# A nanobody against a loop and helix of a YybH family protein

A proline sat in a loop beside a helix on the target, a YybH family protein from *Pseudomonas veronii*, presenting a rigid, nonpolar ring to a nanobody binder. All structures and binding effects described here were inferred by computation, and none was measured.

Target sequence: MPSTAPQLEQIKTTLQQIQDLWHQGKADDVVSHYASDAILTGEGIPVVVRGSEQLQQGLAGLLASAPDANFDIRIGRVLAEDVAETWITVSAQSSGLALRALLVWVRIGGAWQIKSESFSAGGSF

Starting nanobody sequence: QVQLQESGGGLVQAGGSLRLSCAASGSTSSIDYMGWYRQAPGKEREFVAAIFRNGGALYADSVKGRFTISRDNAKNTVYLQMNSLKPEDTAVYYCAVKENFVSRAAYWGQGTQVTVSS

Backbone model:
Amino acid sequence: MPSTAPQLEQIKTTLQQIQDLWHQGKADDVVSHYASDAILTGEGIPVVVRGSEQLQQGLAGLLASAPDANFDIRIGRVLAEDVAETWITVSAQSSGLALRALLVWVRIGGAWQIKSESFSAGGSF
Amino acid sequence: QVQLQESGGGLVQAGGSLRLSCAASGSTSSIDYMGWYRQAPGKEREFVAAIFRNGGALYADSVKGRFTISRDNAKNTVYLQMNSLKPEDTAVYYCAVKENFVSRAAYWGQGTQVTVSS
Repeated sequence: MPSTAPQLEQIKTTLQQIQDLWHQGKADDVVSHYASDAILTGEGIPVVVRGSEQLQQGLAGLLASAPDANFDIRIGRVLAEDVAETWITVSAQSSGLALRALLVWVRIGGAWQIKSESFSAGGSF
Repeated sequence: QVQLQESGGGLVQAGGSLRLSCAASGSTSSIDYMGWYRQAPGKEREFVAAIFRNGGALYADSVKGRFTISRDNAKNTVYLQMNSLKPEDTAVYYCAVKENFVSRAAYWGQGTQVTVSS
């Protein structure tokens, strides 16, 4: 289990909220947890996704691909008072999807938002 | 197994438009991710655009704003509308489909030539 730092507990709660929204198919609400200047890339996504329109399109597509995805924090690190990273696994039983991802988080206005995301195939570190 | 049939390539002057189509047949119910790649002579195959079953679309920076990908799920067909074509867009365009975006296995079309004259 990662550290019990307050920032990591807040991020764990936020990621659970994202997972719940994901399971409800609420892609626009999931996107609202990303910083407006967030970037995303990963295996099978051969571009860096950036900007609100492309993030919305990409995240909606990823949600539709694996609507039952579960997120599990494996490593959490506080980098600064308002900056953290999480190394997570993403799994979806319906599709057999297994990913590992790095998420960089920033706290803006009291809310943790995803600033950067990179993922690769494989369900373990 | 999935078979892919591309069409719509050809010769066009710079600034012109073409619309590519790729119809998938066979075991198509599991296809989530459809896309276009291109390969110019002497260059590596490169990503152009992709579209998820729900219509979410991603584009390479070099084509963003000029190309539009779309799909008709009832026909299992993906389209690439190419506007404001440049000589640098000259390539063989390949359709590819996958069960999902991380699948290692993809089905590929035979390719269709697009030639943009200056």

Numbering ran sequentially along each chain, without an antibody scheme. Each round altered the incumbent, the best design up to that point.

Initially, the binder's framework residue Phe47 lay against that proline, target Pro46, and its neighbour Val47. The binder's three recognition loops, CDR1 to CDR3, met the target's Glu43–Val49 loop, its Glu53–Ser65 helix and nearby strands.

## Aromatic contacts and their neighbours

Upon p.Tyr33His in round 1, the complex was predicted to form less readily. In CDR1, Tyr33 had hydrogen-bonded to the backbone of target Gly44, which the shorter histidine only grazed. Binder Leu58 and Phe101 also lost their packing against target Ile45, so the cost probably went beyond the missing bond. Tyrosine was retained.

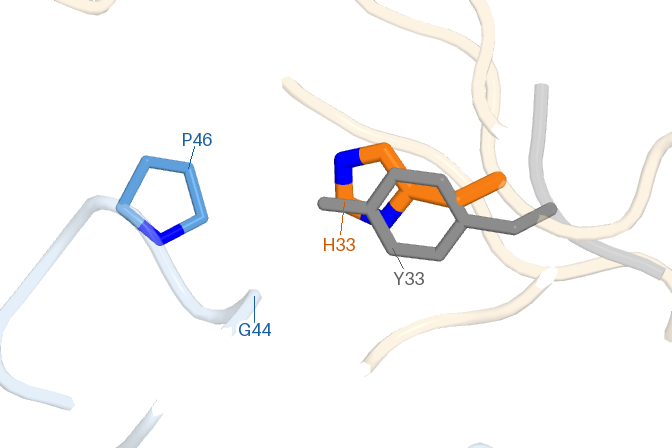
The substitution p.Tyr33His is shown with the old side chain gray, the new one orange, and target Gly44 and Pro46 blue. In every panel, a dashed line is a polar contact in that particular model; the discussion ignores those that don't recur across predictions.

Introduced in round 2, p.Phe52Leu compromised the predicted affinity. The CDR2 phenylalanine had rested on target Gly61 and Leu62, whereas leucine merely brushed target Gln57 and Gly58. The binder shifted, gaining other contacts but losing the original hydrogen bonds of its Asp32, Tyr33 and Asn54. Glycines leave a flat patch on a helix, which may suit a ring better than a branched chain. The incumbent stood.

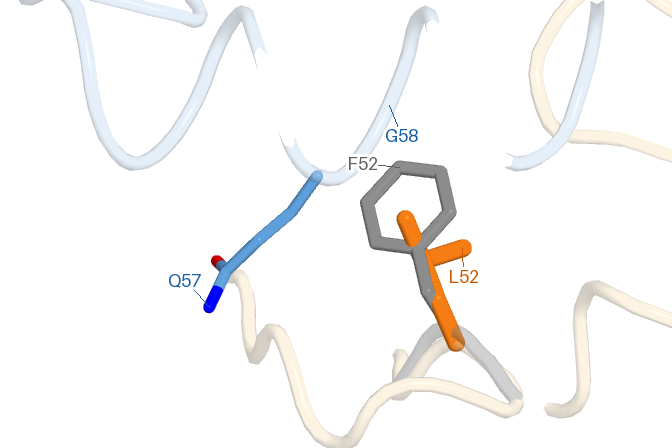
The site of p.Phe52Leu appears beside target Gln57 and Gly58, with the old binder laid onto the new pose.

When round 3 introduced p.Phe101Arg + p.Val102Ala + p.Arg104Ser, the computed verdict was severe impairment. In CDR3, Phe101 had packed against target Ile45, Leu62, Ser65 and Phe119. Binder Val102 had met target Leu99, while binder Arg104 scarcely reached target Glu43. The variant could not be placed reliably and was dropped. A charge in a largely nonpolar patch was a plausible cause, although the substitutions were not separated.

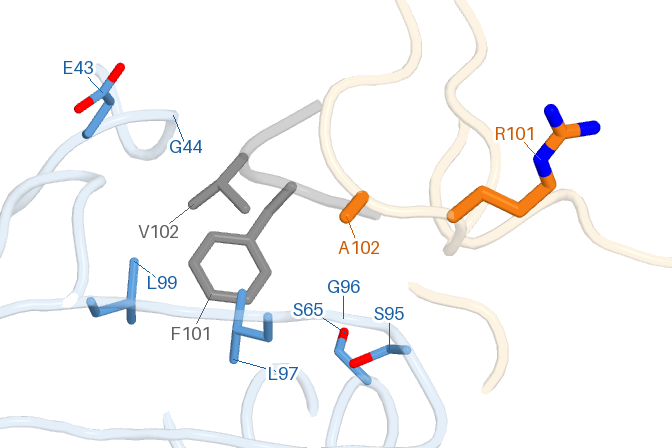
The substitutions p.Phe101Arg + p.Val102Ala appear near target Glu43, Ser65, Leu97 and Leu99, with the variant laid onto the earlier pose.

With p.Tyr33Leu + p.Phe52Leu + p.Phe101His in round 4, the modelled affinity fell sharply. The replaced residues had bonded to target Gly44, covered target Gly61 and reached target Phe119, respectively. No dependable binding arrangement emerged, and the set was discarded. Leucine at binder position 52 had already been unfavorable alone, but the share of the other changes remained unknown.

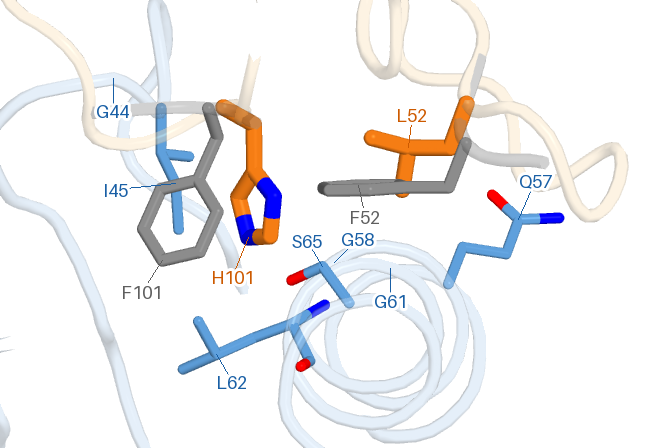
The substitutions p.Phe52Leu + p.Phe101His are drawn with target Ile45, Gly58, Gly61 and Leu62.

Once p.Gly55Ser was made in round 5, the binder was expected to bind about equally well. The CDR2 glycine had no steady contact, and serine only skimmed target Ala60 and Gly61. Binder Phe101 gained packing against target Leu97, while binder Tyr33 and Asn54 lost their hydrogen bonds and the latter left target Ala64. Those bonds were apparently dispensable in this setting. Serine was not carried forward.

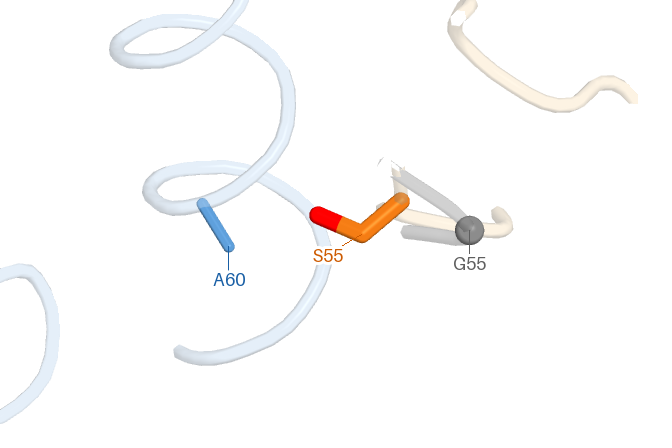
The substitution p.Gly55Ser is shown beside target Ala60.

Upon p.Tyr33Asn + p.Phe52Tyr + p.Phe101His in round 6, the complex was predicted to form far less readily. The binder's aromatic contacts with loop, helix and strand gave way to an uncertain placement. Each replacement was more polar, which may have suited the surface around target Ile45 and Leu62 poorly, but none could be blamed individually. The incumbent remained.

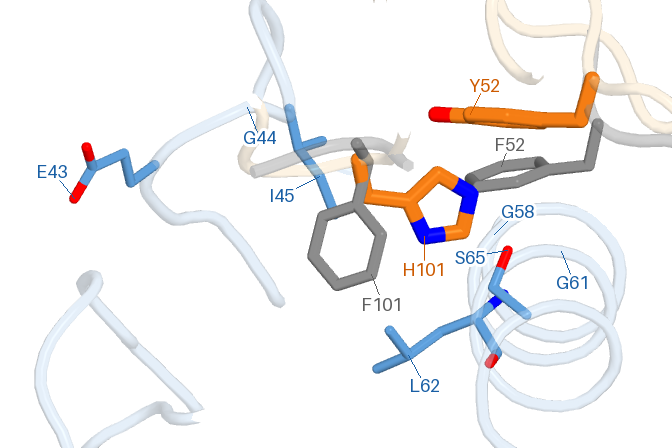
The substitutions p.Phe52Tyr + p.Phe101His appear with target Ile45, Gly61, Leu62 and Ser65.

Introduced in round 7, p.Phe52Trp roughly conserved the computed affinity. Tryptophan kept the packing against target Gly61 and Leu62 and extended it to Ile45 and Gly58. It also hydrogen-bonded to target Ser65 and the Gly61 backbone. The helix thus seemed to accept a larger ring, although the contacts did not explain why the additions brought no advantage. Phenylalanine stayed.

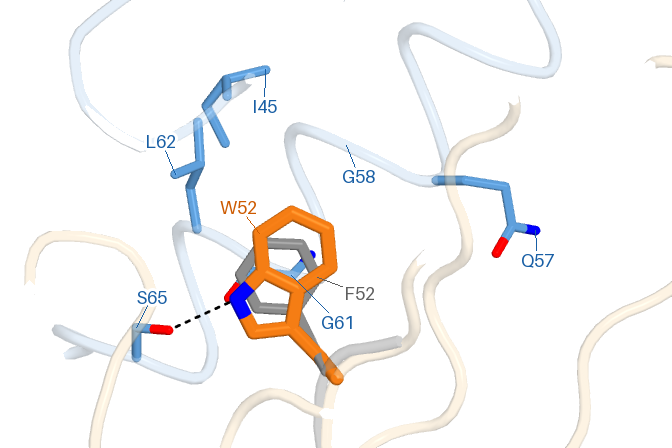
The substitution p.Phe52Trp is drawn among target Ile45, Gly58, Gly61, Leu62 and Ser65.

## CDR3 and the target loop

When round 8 introduced p.Lys98Gly + p.Glu99Arg + p.Asn100Leu, the predicted verdict for binding was improvement. None of the original residues had made steady contact. Binder Gly98 still made none and Arg99 only grazed target Gly44, but binder Leu100 packed against target Ile45 and Leu62, linking loop and helix.

The binder also shifted. Its Tyr33 and Ala50 settled against target Pro46, and its framework Tyr37 hydrogen-bonded to that proline's backbone, while its Leu58 and Phe101 left target Ile45. The leucine's nonpolar contacts and the closer fit around the proline might both have helped, but credit belonged to the whole set, which became the incumbent.

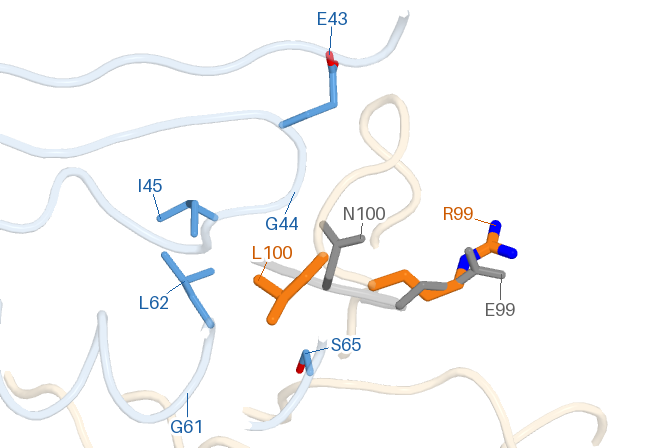
The substitutions p.Glu99Arg + p.Asn100Leu appear near target Gly44, Ile45 and Leu62, with the old binder laid onto the new pose.

With p.Ala106Arg in round 9, the modelled affinity rose. Alanine had made no lasting contact, whereas arginine hydrogen-bonded to the backbone of target Ile45. Loops often leave backbone carbonyls exposed, and a long hydrogen-bond donor probably reached one that a methyl group could not use. Arg106 joined the incumbent.

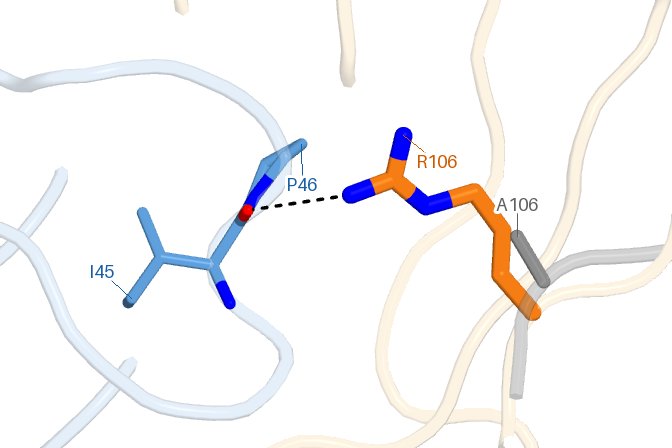
The substitution p.Ala106Arg is shown with target Ile45 and Pro46.

Once p.Arg106Asp was made in round 10, the binder was expected to bind far worse. Aspartate lost the bond to target Ile45 and found no other steady partner, and binder Tyr33 lost its bond to target Gly44. A short carboxylate cannot donate a hydrogen bond to a carbonyl, which fitted the proposed role of arginine. Arginine was kept.

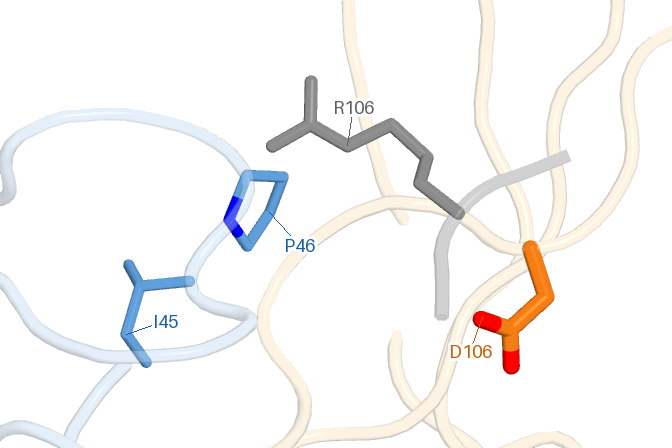
The substitution p.Arg106Asp is shown with target Ile45 and Pro46.

Upon p.Tyr59Thr + p.Leu100Tyr + p.Val102His in round 11, the complex was computed to form much less readily. The backbone of binder Tyr59 had bonded to target Gln54, binder Leu100 had spanned target Ile45 and Leu62, and binder Val102 had by then only brushed the target loop. The variant had no trustworthy placement and was set aside. Crowding by the new tyrosine was one possible cause, untested in isolation.

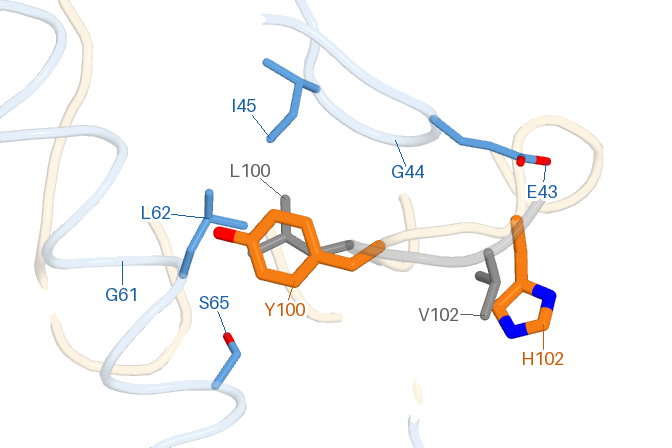
The substitutions p.Leu100Tyr + p.Val102His are drawn with target Glu43, Gly44, Ile45 and Leu62.

## The helix face and its seam with the loop

Introduced in round 12, p.Gly56Ala improved the predicted affinity. The CDR2 glycine had hardly reached target Gln57, whereas alanine packed against it. The added methyl group probably filled a small gap beside the helix, and it may also have restrained CDR2. Ala56 was carried forward.

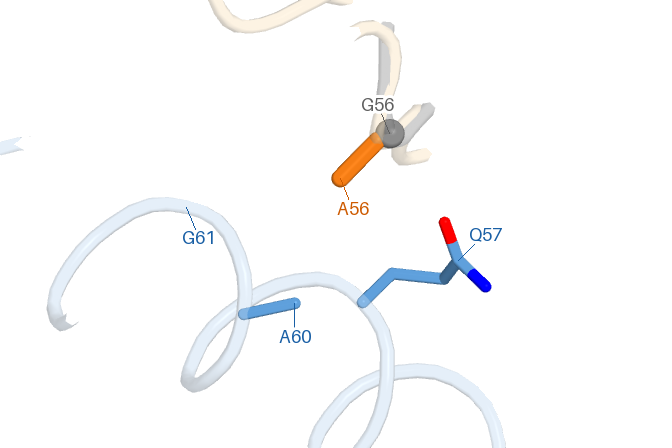
The substitution p.Gly56Ala appears beside target Gln57, Ala60 and Gly61.

When round 13 introduced p.Leu100Tyr + p.Ser103Lys + p.Arg106Leu, the modelled verdict was a large impairment. The replaced residues had supplied, in turn, packing against target Ile45 and Leu62, a hydrogen bond to target Glu43, and another to the target Ile45 backbone. Lysine might in principle have paired with the glutamate, but no reliable complex emerged to show new contacts or apportion the loss. The incumbent stood.

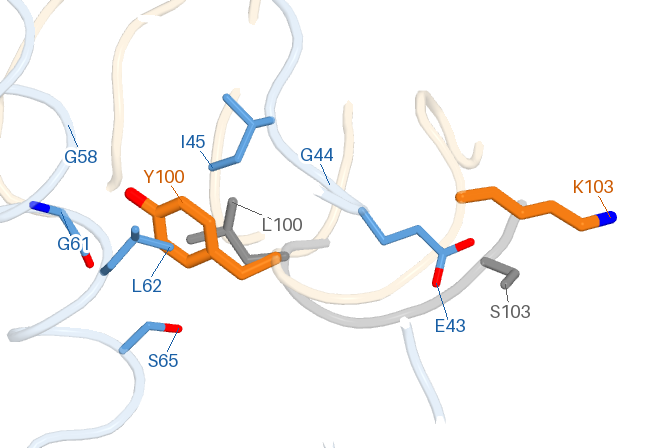
The substitutions p.Leu100Tyr + p.Ser103Lys are shown with target Glu43, Ile45, Leu62 and Ser65.

With p.Val102His in round 14, the predicted affinity stayed about where it was. Valine had lightly touched target Glu43, Gly44 and Ala121, and histidine skimmed the first two. Binder Lys64 gained packing against target Glu53, while binder Leu100 lost it against target Ile45. This tolerance suggested that histidine alone had not caused the loss in round 11. Valine was retained.

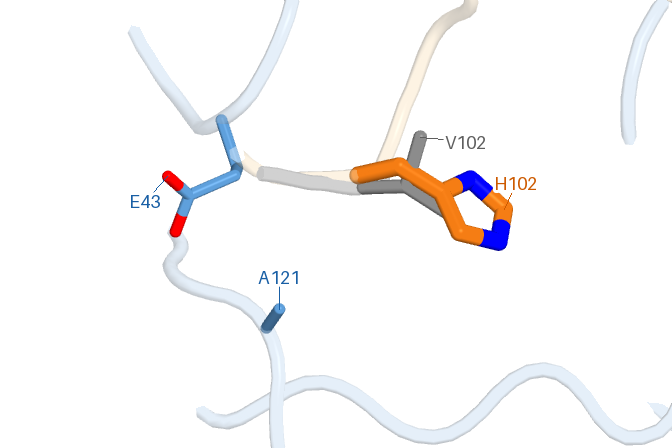
The substitution p.Val102His is drawn with target Glu43 and Ala121.

Once p.Phe52Met was made in round 15, the binder was expected to bind much worse. Phenylalanine had covered target Pro46, Gly58 and Gly61, but methionine kept only Gly61. Binder Tyr33 and Arg106 also lost their bonds to the target loop. As with leucine, nonpolar character seemed insufficient without the broad, flat face shared by phenylalanine and tryptophan. The substitution was dropped.

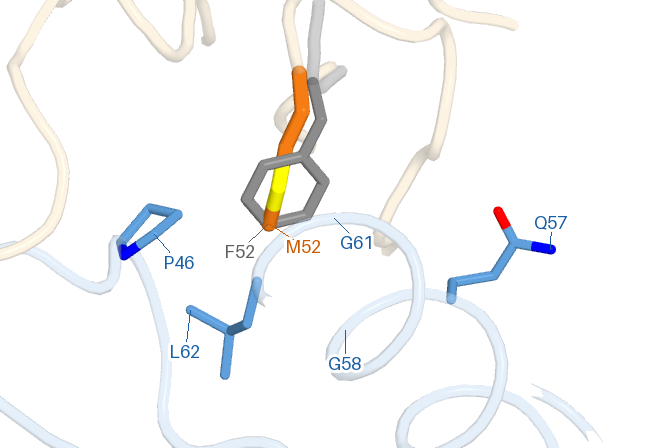
The substitution p.Phe52Met appears among target Pro46, Gly58, Gly61 and Leu62.

Upon p.Leu100Phe in round 16, the complex was predicted to form far less readily. The ring kept leucine's contacts with target Ile45 and Leu62 and added Ser65. However, binder Tyr33 lost its bond to target Gly44, binder Phe47 left target Pro46, and binder Phe101 left target Ser65. The extra bulk probably disturbed the surrounding fit, a reading consistent with both sets containing p.Leu100Tyr. Leucine stayed.

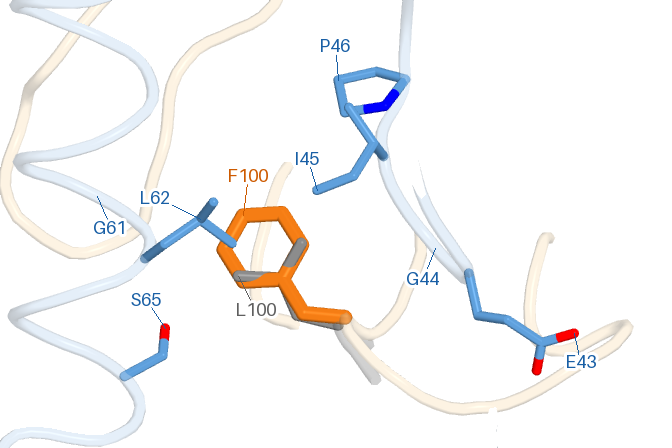
The substitution p.Leu100Phe is shown with target Gly44, Ile45, Pro46, Leu62 and Ser65.

## The assembled interface

The best design was the incumbent from round 12, carrying p.Gly56Ala + p.Lys98Gly + p.Glu99Arg + p.Asn100Leu + p.Ala106Arg. It was predicted to bind far better than the starting nanobody, through a confidently modelled interface.

Final nanobody sequence: QVQLQESGGGLVQAGGSLRLSCAASGSTSSIDYMGWYRQAPGKEREFVAAIFRNGAALYADSVKGRFTISRDNAKNTVYLQMNSLKPEDTAVYYCAVGRLFVSRARYWGQGTQVTVSS

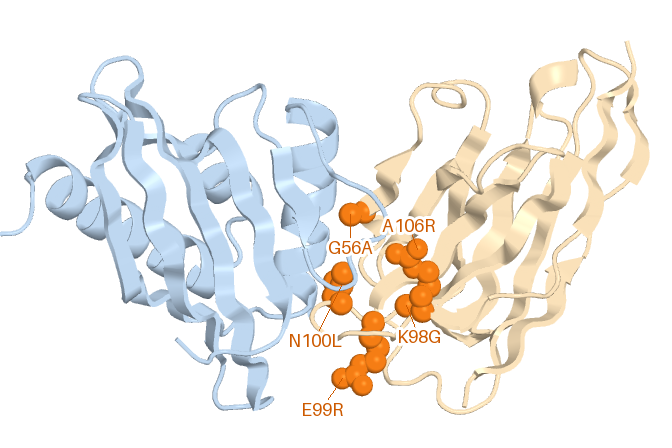
The whole final complex is shown with the target pale blue, the binder pale orange, and side chains that differ from the start as orange spheres.

At the target loop, the predictions favored surrounding Pro46 with binder Tyr33, Phe47, Ala50 and Phe52. They also favored long hydrogen-bond donors, with binder Tyr33, Arg106 and Tyr37 reaching the backbone of target Gly44, Ile45 and Pro46, respectively. Binder Ser103 added a bond to target Glu43.

Along the helix, they favored a flat aromatic ring, phenylalanine or tryptophan, at binder position 52 and alanine over glycine at 56, while binder Lys64 formed a salt bridge with target Glu53. In CDR3, they favored leucine at 100, alongside Gly98 and Arg99, and phenylalanine at 101, which reached target Leu62, Leu97, Leu99 and Phe119.

The predictions argued against histidine at binder position 33, leucine or methionine at 52, an aromatic ring at 100, aspartate at 106, and replacing several contact residues together. Added contacts alone were a poor guide, since what a side chain gained had to be weighed against what its neighbours lost.